Scientist: The target is bL17, a protein of the bacterial large ribosomal subunit: MRHKVKRKKLNMQRDHRKALLRNLATSIILFENVKTTSAKAKQVRPIVERLITKAKTKDTVTAIRQIERVVFDDKAGKKLIEVLKDRYKDRPGGYTRIIKLGHRAGDAAEMVQIQLV

The starting binder is an antibody Fv: VH: EVQLQESGPSLVKPSQTLSLTCSVTGDLITQRRWSWIRKFPGNKLEYMGYINFFAITDYHPSLKSRISITRDTSKNQYYLQLNSVTTEDTATYYCARSRFEYWGQGTSVTVSS VL: DIVLTQSPATLSVTPGDSVSLSCRASQSVSHNLHWYQQKSHESPRLLIKYAGDLSSGIPSRFSGSGSGTDFTLSINSVETEDFGMYFCQQSLSDPWTFGGGTKLEIK

Computed backbone of the complex, before any changes:
């Protein structure tokens, strides 16, 4: 095991990506419509869907505790429980939609809008 | 701008009840989790418990039998009540929002005869 | 209760040095580990949330890493305003607990 510096840099990159996805999930819950790259939208989509499922299927105390492990913002957690749980109570899944917006100049990354349905 | 301010007595006698108030400005107490944390002499921090936006409370197990956290939404305040205090409850008491991103200035409480 | 052990207890450094502070949990806390700074006569201040997420308004010289049981707070090029106490805190398991702290002091 010779490259502790290499492993430290990889761990920091993973930590930054986890923070990015947590912040993106929070934004989708709060603002319900967020522009991002297709790659990030696909990664964050299951995170947002699971948060809504937790709000719908768990008792309030358990749901809050599990949501707080992922989402730092209390207002996003509160919205999940007070608004989104009831909005999607009769919908078994598919709480998000991805709309293609075309490609970004420069790196040609495909841009999308990810929305709550 | 969110601000939290603790208030209450600085001296309490053993076996009495410690009662503290946290006054909140710049935010609504119905929108967040609100906590009490204390710092003992010697710099040890102890999380005491919370009241959240649904008025659900949860307390440190060692304090459950004598702690109460309540709120008054019309005054935008929340409260700590700690019964049957001893000298071991001497500490600086802080109120804090959510995941402790905002803290009050702290209030020093001495439990002494 | 999950015990958080911070080391070293005291760290004496010269401004400009880079330092690392350790927090070890008695059992896994996943990424639910947070770092606070407390200067003399001040309230604690949140530095790092979820092991590695820099809190709003915190200088980029602060960083956090780790998961599970072993966590590190790093300060790149310590400034004179950085001296004080540093605490870790876990939020995975009830009751939430703090570490015993590391004092960062001027050499």
């Amino acid at each position: 095991m010779r490259h502790k510096v290499k492993r430290k840099k990889l761990n920091m990159q993973r930590d930054h990506r986890k923070a990015l996805l947590r912040n993106l999930a929070t934004s989708i819950i709060l603002f319900e419509n967020v522009k991002t790259t297709s790659a990030k939208a696909k990664q964050v989509r299951p995170i947002v869907e699971r948060l809504i499922t937790k709000a719908k299927t768990k008792d309030t105390v358990t749901a809050i505790r599990q949501i707080e492990r992922v989402v730092f913002d209390d207002k996003a957690g509160k919205k999940l429980i007070e608004v989104l749980k009831d909005r999607y109570k009769d919908r078994p899944g598919g709480y998000t939609r991805i709309i293609k917006l075309g490609h970004r100049a420069g790196d040609a990354a495909e841009m999308v809008q990810i929305q709550l349905v | 701008e969110v601000q939290l301010q603790e208030s209450g007595p600085s001296l309490v006698k053993p076996s009495q009840t410690l009662s503290l108030t946290c006054s909140v400005t710049g935010d609504l107490i119905t929108q967040r989790r609100w906590s009490w944390i204390r710092k003992f002499p010697g710099n040890k921090l102890e999380y005491m418990g919370y009241i959240n936006f649904f008025a659900i409370t949860d307390y440190h197990p060692s304090l459950k039998s004598r702690i109460s956290i309540t709120r008054d939404t019309s005054k935008n305040q929340y409260y700590l009540q700690l019964n049957s205090v001893t000298t071991e409850d001497t500490a600086t008491y802080y109120c804090a929002r959510s995941r402790f991103e905002y803290w009050g200035q702290g209030t020093s409480v001495t439990v002494s005869s | 209760d999950i015990v958080l052990t911070q080391s070293p207890a005291t760290l004496s450094v010269t401004p400009g040095d880079s330092v690392s502070l350790s927090c070890r949990a008695s059992q896994s806390v996943s990424h639910n580990l947070h770092w606070y700074q407390q200067k003399s006569h001040e309230s604690p201040r949140l530095l790092i949330k979820y092991a590695g997420d820099l809190s709003s308004g915190i200088p980029s010289r602060f960083s956090g890493s780790g998961s599970g049981t072993d966590f590190t707070l790093s300060i790149n090029s310590v400034e004179t305003e950085d001296f004080g106490m540093y605490f870790c805190q876990q939020s995975l398991s009830d009751p939430w607990t703090f570490g015993g702290g590391t004092k960062l002091e001027i050499k």

How does it sit?

Colleague: All structures and outcomes here are predictions, unchecked by experiment. Numbering runs sequentially along each chain. The heavy chain (HC) lies along the target's helices from Thr60 to Glu82, with HC Phe53 and Phe54 against target Ile64, and HC Arg33 and Arg99 paired with target Glu68. The light chain (LC) covers target Phe72 and reaches the helix carrying Lys18 and Arg22. Each variant is compared with its parent, the best design so far.

Scientist: Is it true that HC F53H+F54I would leave binding unaffected?

Colleague: No, predicted binding drops sharply, and the model cannot place the variant reliably. In the parent, HC Phe53 rests on target Ile64 and Lys78, and HC Phe54 on Thr60, Ile64, Ile81 and Glu82. A polar histidine and a smaller isoleucine probably cover this largely nonpolar patch less well.

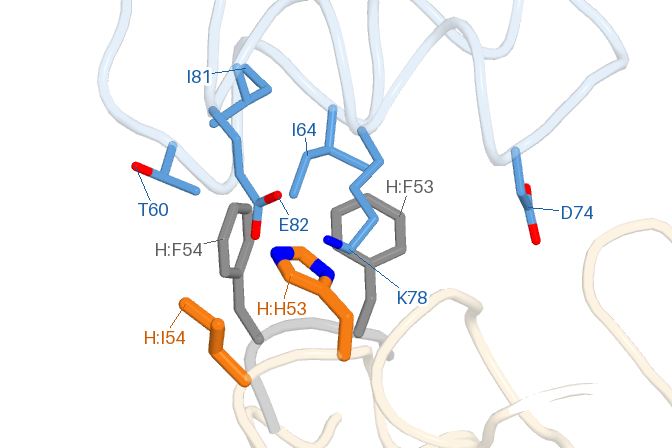
HC F53H+F54I, laid onto the parent's pose near target Thr60, Ile64, Lys78 and Ile81, with old side chains gray, new ones orange and target residues blue. Only one of the repeated predictions is pictured each time, with dashes for its possible hydrogen bonds; some don't hold up in repeat predictions, and the text doesn't count them.

Scientist: Would HC S98L hurt the binder's grip?

Colleague: Yes, the predicted grip is far weaker, with no dependable pose. HC Ser98, in CDR-H3, hydrogen-bonds to target Asp74. Leucine may simply be too bulky to sit beside that carboxylate.

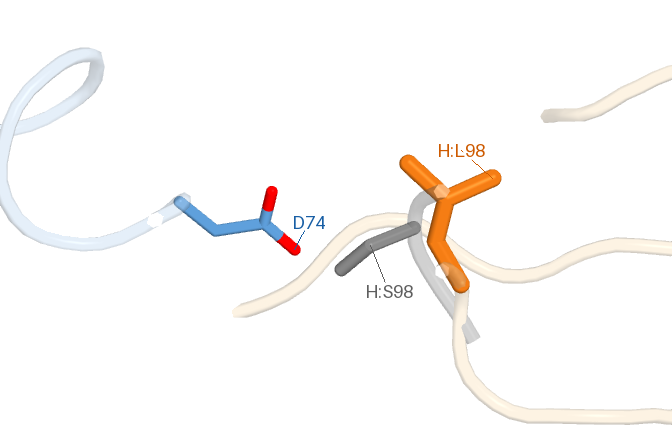
HC S98L beside target Asp74.

Scientist: What would you expect from HC D58Y+S98D?

Colleague: Expect much weaker binding. The placement becomes uncertain. HC Asp58 forms a salt bridge with target Arg65 that tyrosine cannot keep, while aspartate at HC 98 would bring extra bulk and a like charge to target Asp74. Either could contribute.

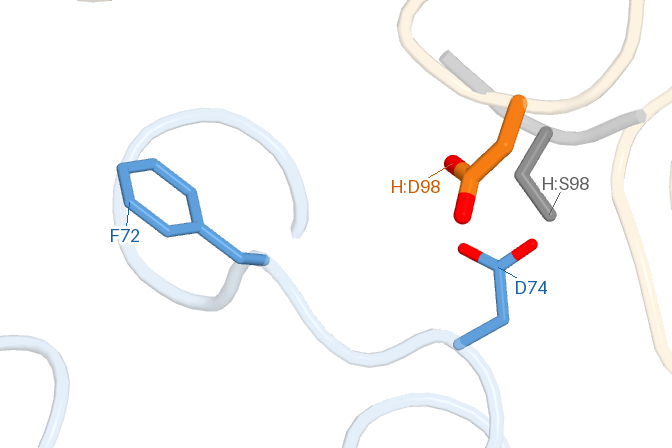
HC S98D near target Phe72 and Asp74.

Scientist: Characterise the outcome of HC F54L+R99N.

Colleague: Impaired binding is predicted, and the docking is unsettled. HC Arg99 pairs with target Glu68, hydrogen-bonds to the backbone of Glu68 and Val71, and leans on Phe72. Asparagine lacks that reach and charge, and leucine at HC 54 offers less surface than phenylalanine. Their effects cannot be separated.

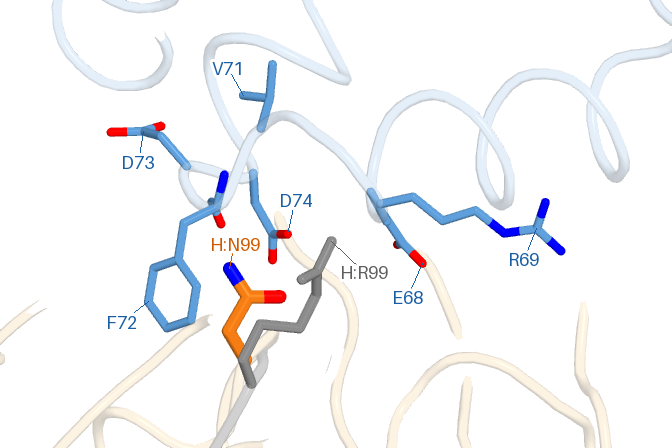
HC R99N, laid onto the parent's pose near target Glu68, Val71 and Phe72.

Scientist: Is HC S98N deleterious?

Colleague: Yes, severely so in the prediction, which yields no trustworthy pose. Asparagine could in principle donate a hydrogen bond to target Asp74 as serine does, so polarity seems insufficient. Space is the likelier limit.

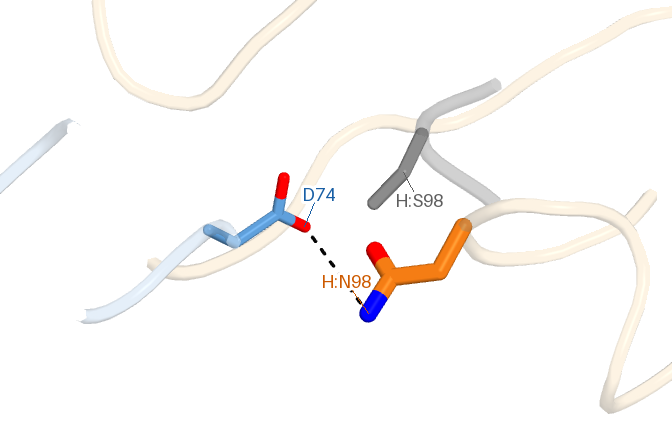
HC S98N beside target Asp74.

Scientist: Would HC E101P leave binding unaffected?

Colleague: No, modelled binding drops and the pose becomes doubtful. HC Glu101 only grazes target Phe72, so contacts explain little. Proline may distort the base of CDR-H3.

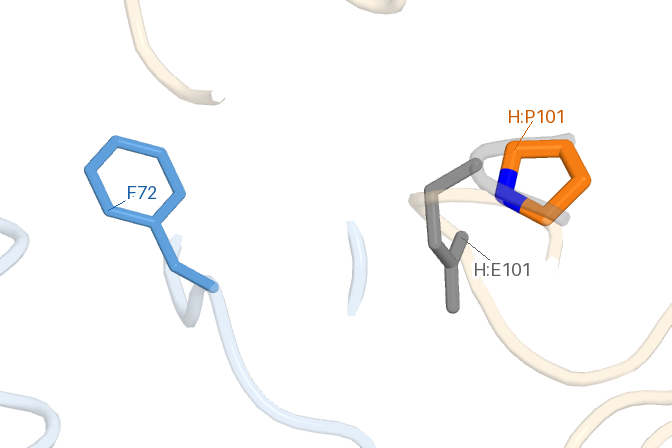
HC E101P near target Phe72.

Scientist: Would HC R33D+S98T hurt the grip?

Colleague: Yes, it is predicted to weaken it greatly, leaving no convincing placement. HC Arg33 has a salt bridge to target Glu68 and a backbone hydrogen bond with Asp74. Aspartate would face those acids with their own charge, and threonine's added methyl may crowd HC 98. The starting design remains the parent.

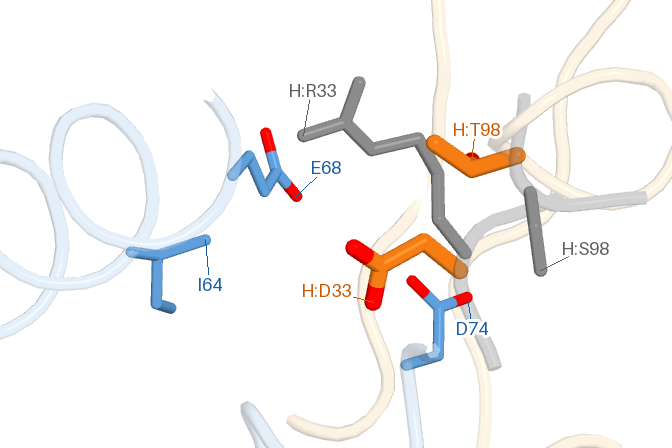
HC R33D+S98T, laid onto the parent's pose near target Ile64, Glu68 and Asp74.

Scientist: What would you expect from HC D58N + LC H31F?

Colleague: Expect much stronger binding, and this becomes the parent. LC His31 rests only on target Lys18, whereas phenylalanine spreads across Asp15, Lys18, Ala19, Arg22 and Phe72. HC Asn58 gives up the salt bridge and just brushes target Arg65.

The pose also shifts. HC Thr30 gains a backbone hydrogen bond with target Lys78, HC Asn52 bonds to Glu68, and HC Phe53 reaches Gly77. HC Phe54 leaves target Ile81 and Glu82, and HC Arg99 stops packing against Glu68. The new ring's broad burial is a plausible cause of the gain, though neither substitution is seen alone.

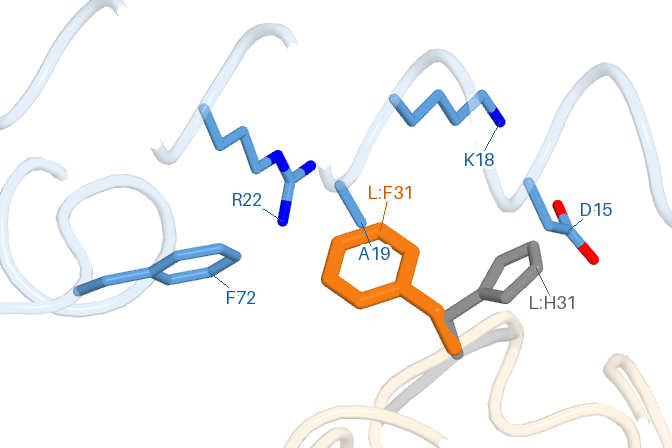
LC H31F among target Asp15, Lys18, Ala19, Arg22 and Phe72, with the old binder laid onto the new pose.

Scientist: Characterise the outcome of HC R33S+I56T.

Colleague: Badly impaired binding is predicted, without a reliable docking. Serine cannot replace HC Arg33's salt bridge to target Glu68. Threonine also makes HC 56 smaller and more polar, where isoleucine lies against target Val61 and Ile64.

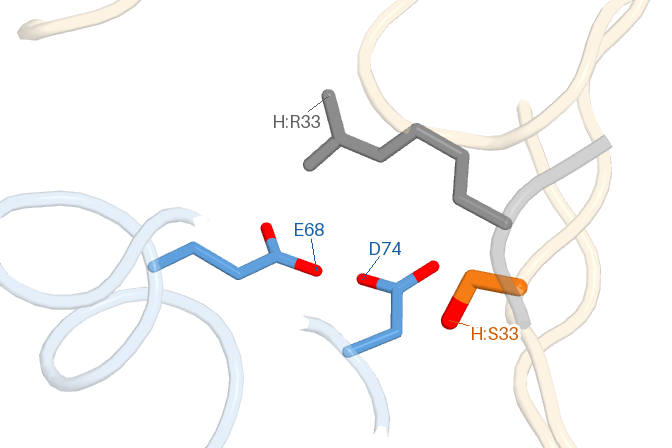
HC R33S near target Glu68 and Asp74.

Scientist: Is HC R33K+F53G deleterious?

Colleague: Yes, the computed loss is large, and the binder's position is unresolved. Lysine keeps the charge facing target Glu68 but lacks arginine's hydrogen-bonding geometry. Glycine removes the ring covering target Ile64, Gly77 and Lys78. That alone might explain it, so lysine's suitability stays open.

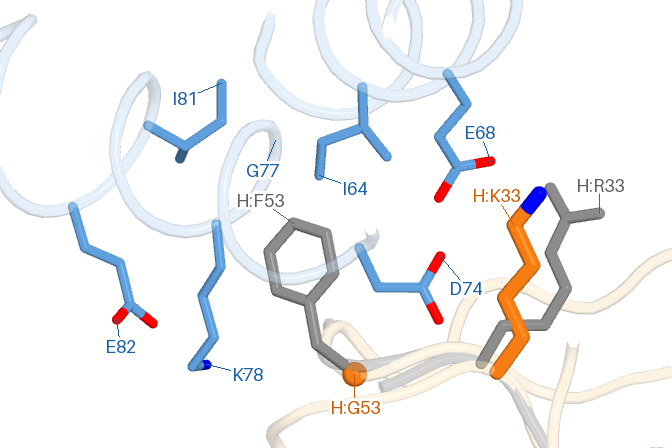
HC R33K+F53G near target Ile64, Glu68, Asp74, Gly77 and Lys78.

Scientist: Is it true that LC N32R+D53M would leave binding unaffected?

Colleague: No, predicted binding rises, and both substitutions carry forward. Neither old residue holds a consistent contact in the shifted pose. LC Arg32 now hydrogen-bonds to the backbone of target Arg69, despite lying near the like charge of Arg22. LC Met53 settles against target Asn23 and Phe72. Longer side chains apparently bridge gaps that the short ones leave open.

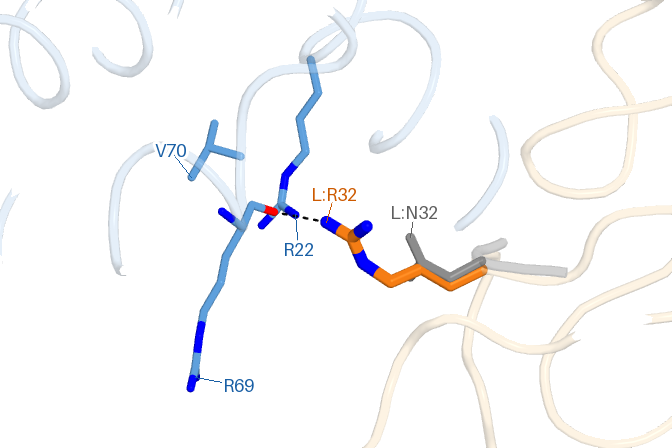
LC N32R near target Arg22, Arg69 and Val70.

Scientist: Would HC Q31D + LC R32Y hurt the grip?

Colleague: No, modelled binding holds steady, so the parent stays. HC Gln31 rests on target Lys78, while aspartate forms salt bridges with Lys75 and Lys78. LC Tyr32 keeps the bond to target Arg69's backbone and replaces the repulsion from Arg22 with a hydrogen bond. However, HC Arg32 loses its packing on target Asp74, and LC Ser30 its bond to Asp15. Gains and losses may cancel.

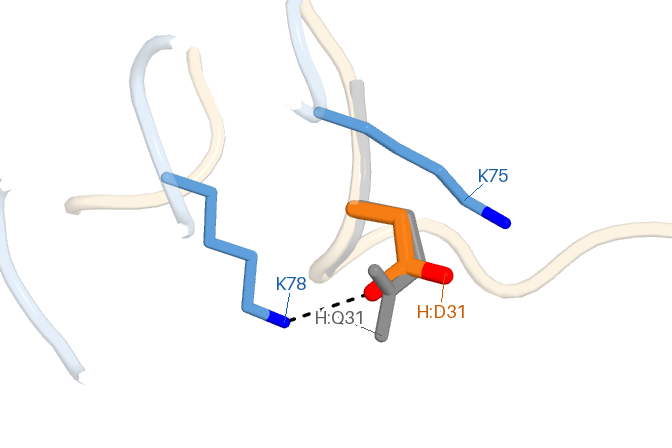
HC Q31D beside target Lys75 and Lys78.

Scientist: What would you expect from HC I56Y + LC R32E?

Colleague: Expect weaker binding. At HC 56, tyrosine keeps isoleucine's contact with target Val61 but loses Ile64. LC Glu32 gains a salt bridge to target Arg22 but drops the bond to Arg69's backbone. Matching that charge seemingly does not make up for the losses.

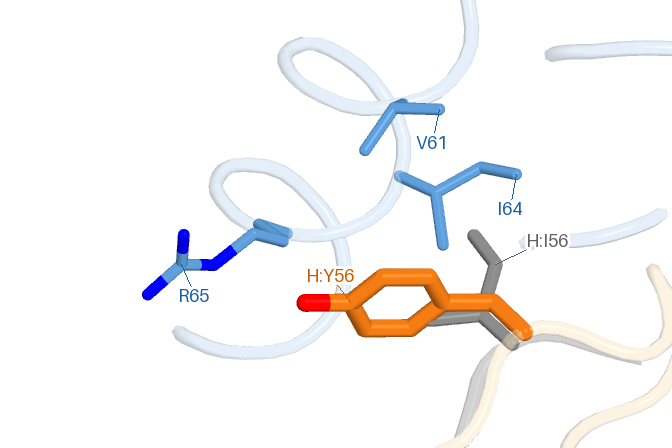
HC I56Y near target Val61, Ile64 and Arg65.

Scientist: Characterise the outcome of LC S30K+F31D.

Colleague: Impaired binding, by prediction. LC Lys30 loses serine's hydrogen bond to target Asp15 and finds no lasting partner. LC Asp31 trades the ring's broad packing for a salt bridge to target Arg22. Elsewhere, HC Gln31 gains contact with target Lys75 and HC Ile56 slips off Ile64. This suggests the site values coverage over charge pairing.

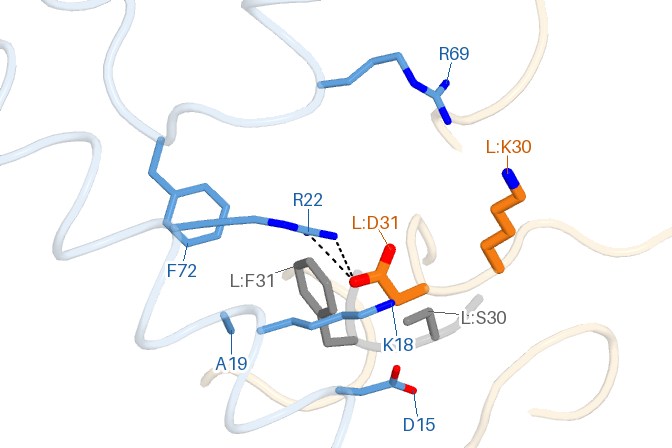
LC S30K+F31D near target Asp15, Lys18, Ala19, Arg22 and Phe72.

Scientist: Is HC T30E deleterious?

Colleague: No, it is predicted to be neutral and is not kept. HC 30 bonds to target Lys78 through backbone, which probably explains why glutamate serves as well as threonine. Nearby, HC Gln31 gains a hydrogen bond to target Lys75, while HC Arg32 stops packing against Asp74.

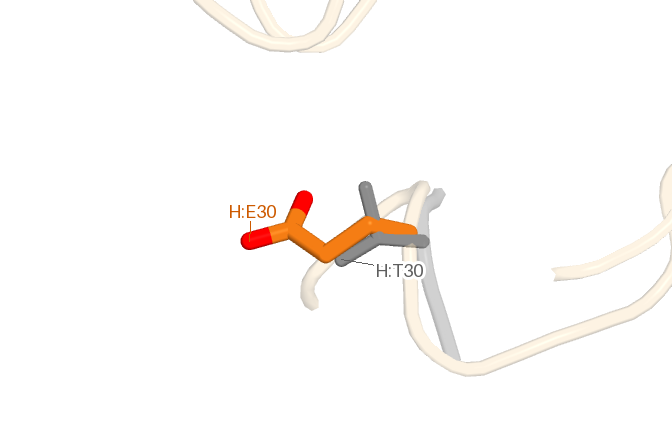
HC T30E, with no target residue close enough to be drawn.

Scientist: Would HC S98G + LC R32Y leave binding unaffected?

Colleague: Yes, essentially unaffected in the model, so the parent stands. HC Gly98 loses the hydrogen bond and hardly meets target Asp74. LC Tyr32 again bonds to target Arg22 and the Arg69 backbone, and LC Leu92 adds a backbone hydrogen bond with Arg69. These may compensate, but since every variant with a larger residue at HC 98 fares badly, smallness appears to matter more than serine's hydroxyl.

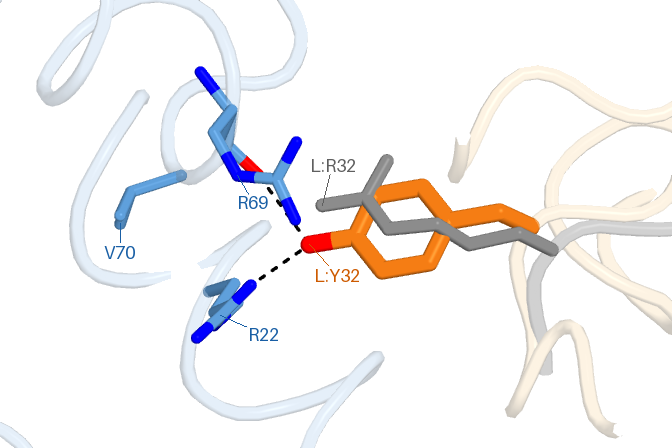
LC R32Y near target Arg22, Arg69 and Val70.

Scientist: Would LC G52F hurt the grip?

Colleague: No, it is predicted to improve it, and it is kept. LC Gly52, in CDR-L2, has no regular target contact. Phenylalanine lies against target His16, Ala19 and Leu20, and LC Met53 now reaches Leu20 too. This lone substitution probably helps by covering unused nonpolar surface on that helix.

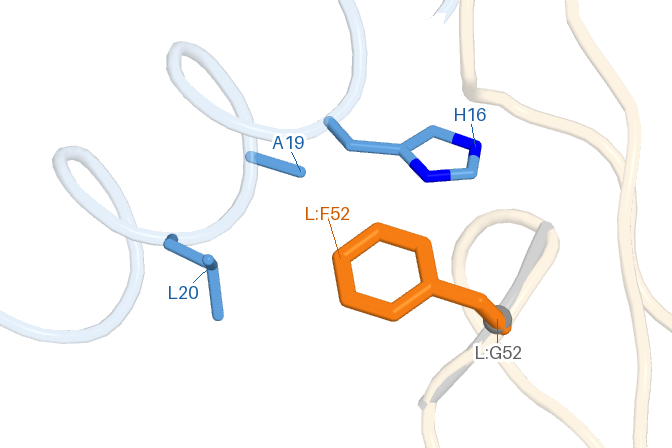
LC G52F against target His16, Ala19 and Leu20.

Scientist: Which design is best overall?

Colleague: That variant, which carries HC D58N and LC H31F+N32R+G52F+D53M. Its interface is confidently modelled, and its predicted binding is far better than the starting design's. Its sequence is: VH: EVQLQESGPSLVKPSQTLSLTCSVTGDLITQRRWSWIRKFPGNKLEYMGYINFFAITNYHPSLKSRISITRDTSKNQYYLQLNSVTTEDTATYYCARSRFEYWGQGTSVTVSS VL: DIVLTQSPATLSVTPGDSVSLSCRASQSVSFRLHWYQQKSHESPRLLIKYAFMLSSGIPSRFSGSGSGTDFTLSINSVETEDFGMYFCQQSLSDPWTFGGGTKLEIK

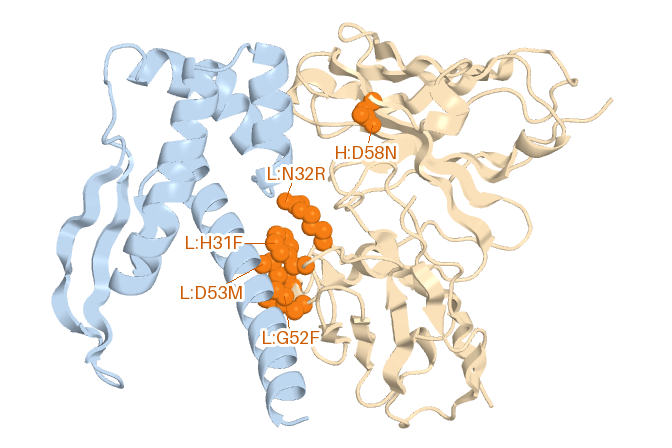
The final complex, with the target pale blue, the binder pale orange and side chains that differ from the start as orange spheres.

Scientist: What does this target want from a binder?

Colleague: The predictions favor large nonpolar side chains over the target helix from Asp15 to Asn23 and the adjoining Phe72. That means phenylalanines at LC 31 and 52 and methionine at LC 53, with LC Tyr50 also on Phe72. LC 32 suits a long hydrogen-bond donor, arginine or apparently tyrosine, that reaches target Arg69's backbone.

On the HC, they favor keeping Phe53, Phe54 and Ile56 around target Ile64. Arginines at HC 33 and 99 suit the target's acids, pairing with Glu68 and Asp74 respectively in the final design. HC 98 should stay as small as serine or glycine.

They argue against bulk at HC 98, proline at HC 101, and shrinking the aromatics or HC arginines, though that last point rests on paired substitutions. They also discourage trading packing or a backbone hydrogen bond for a salt bridge. The target is rich in lysine and arginine, yet no variant that adds an acid improves predicted binding.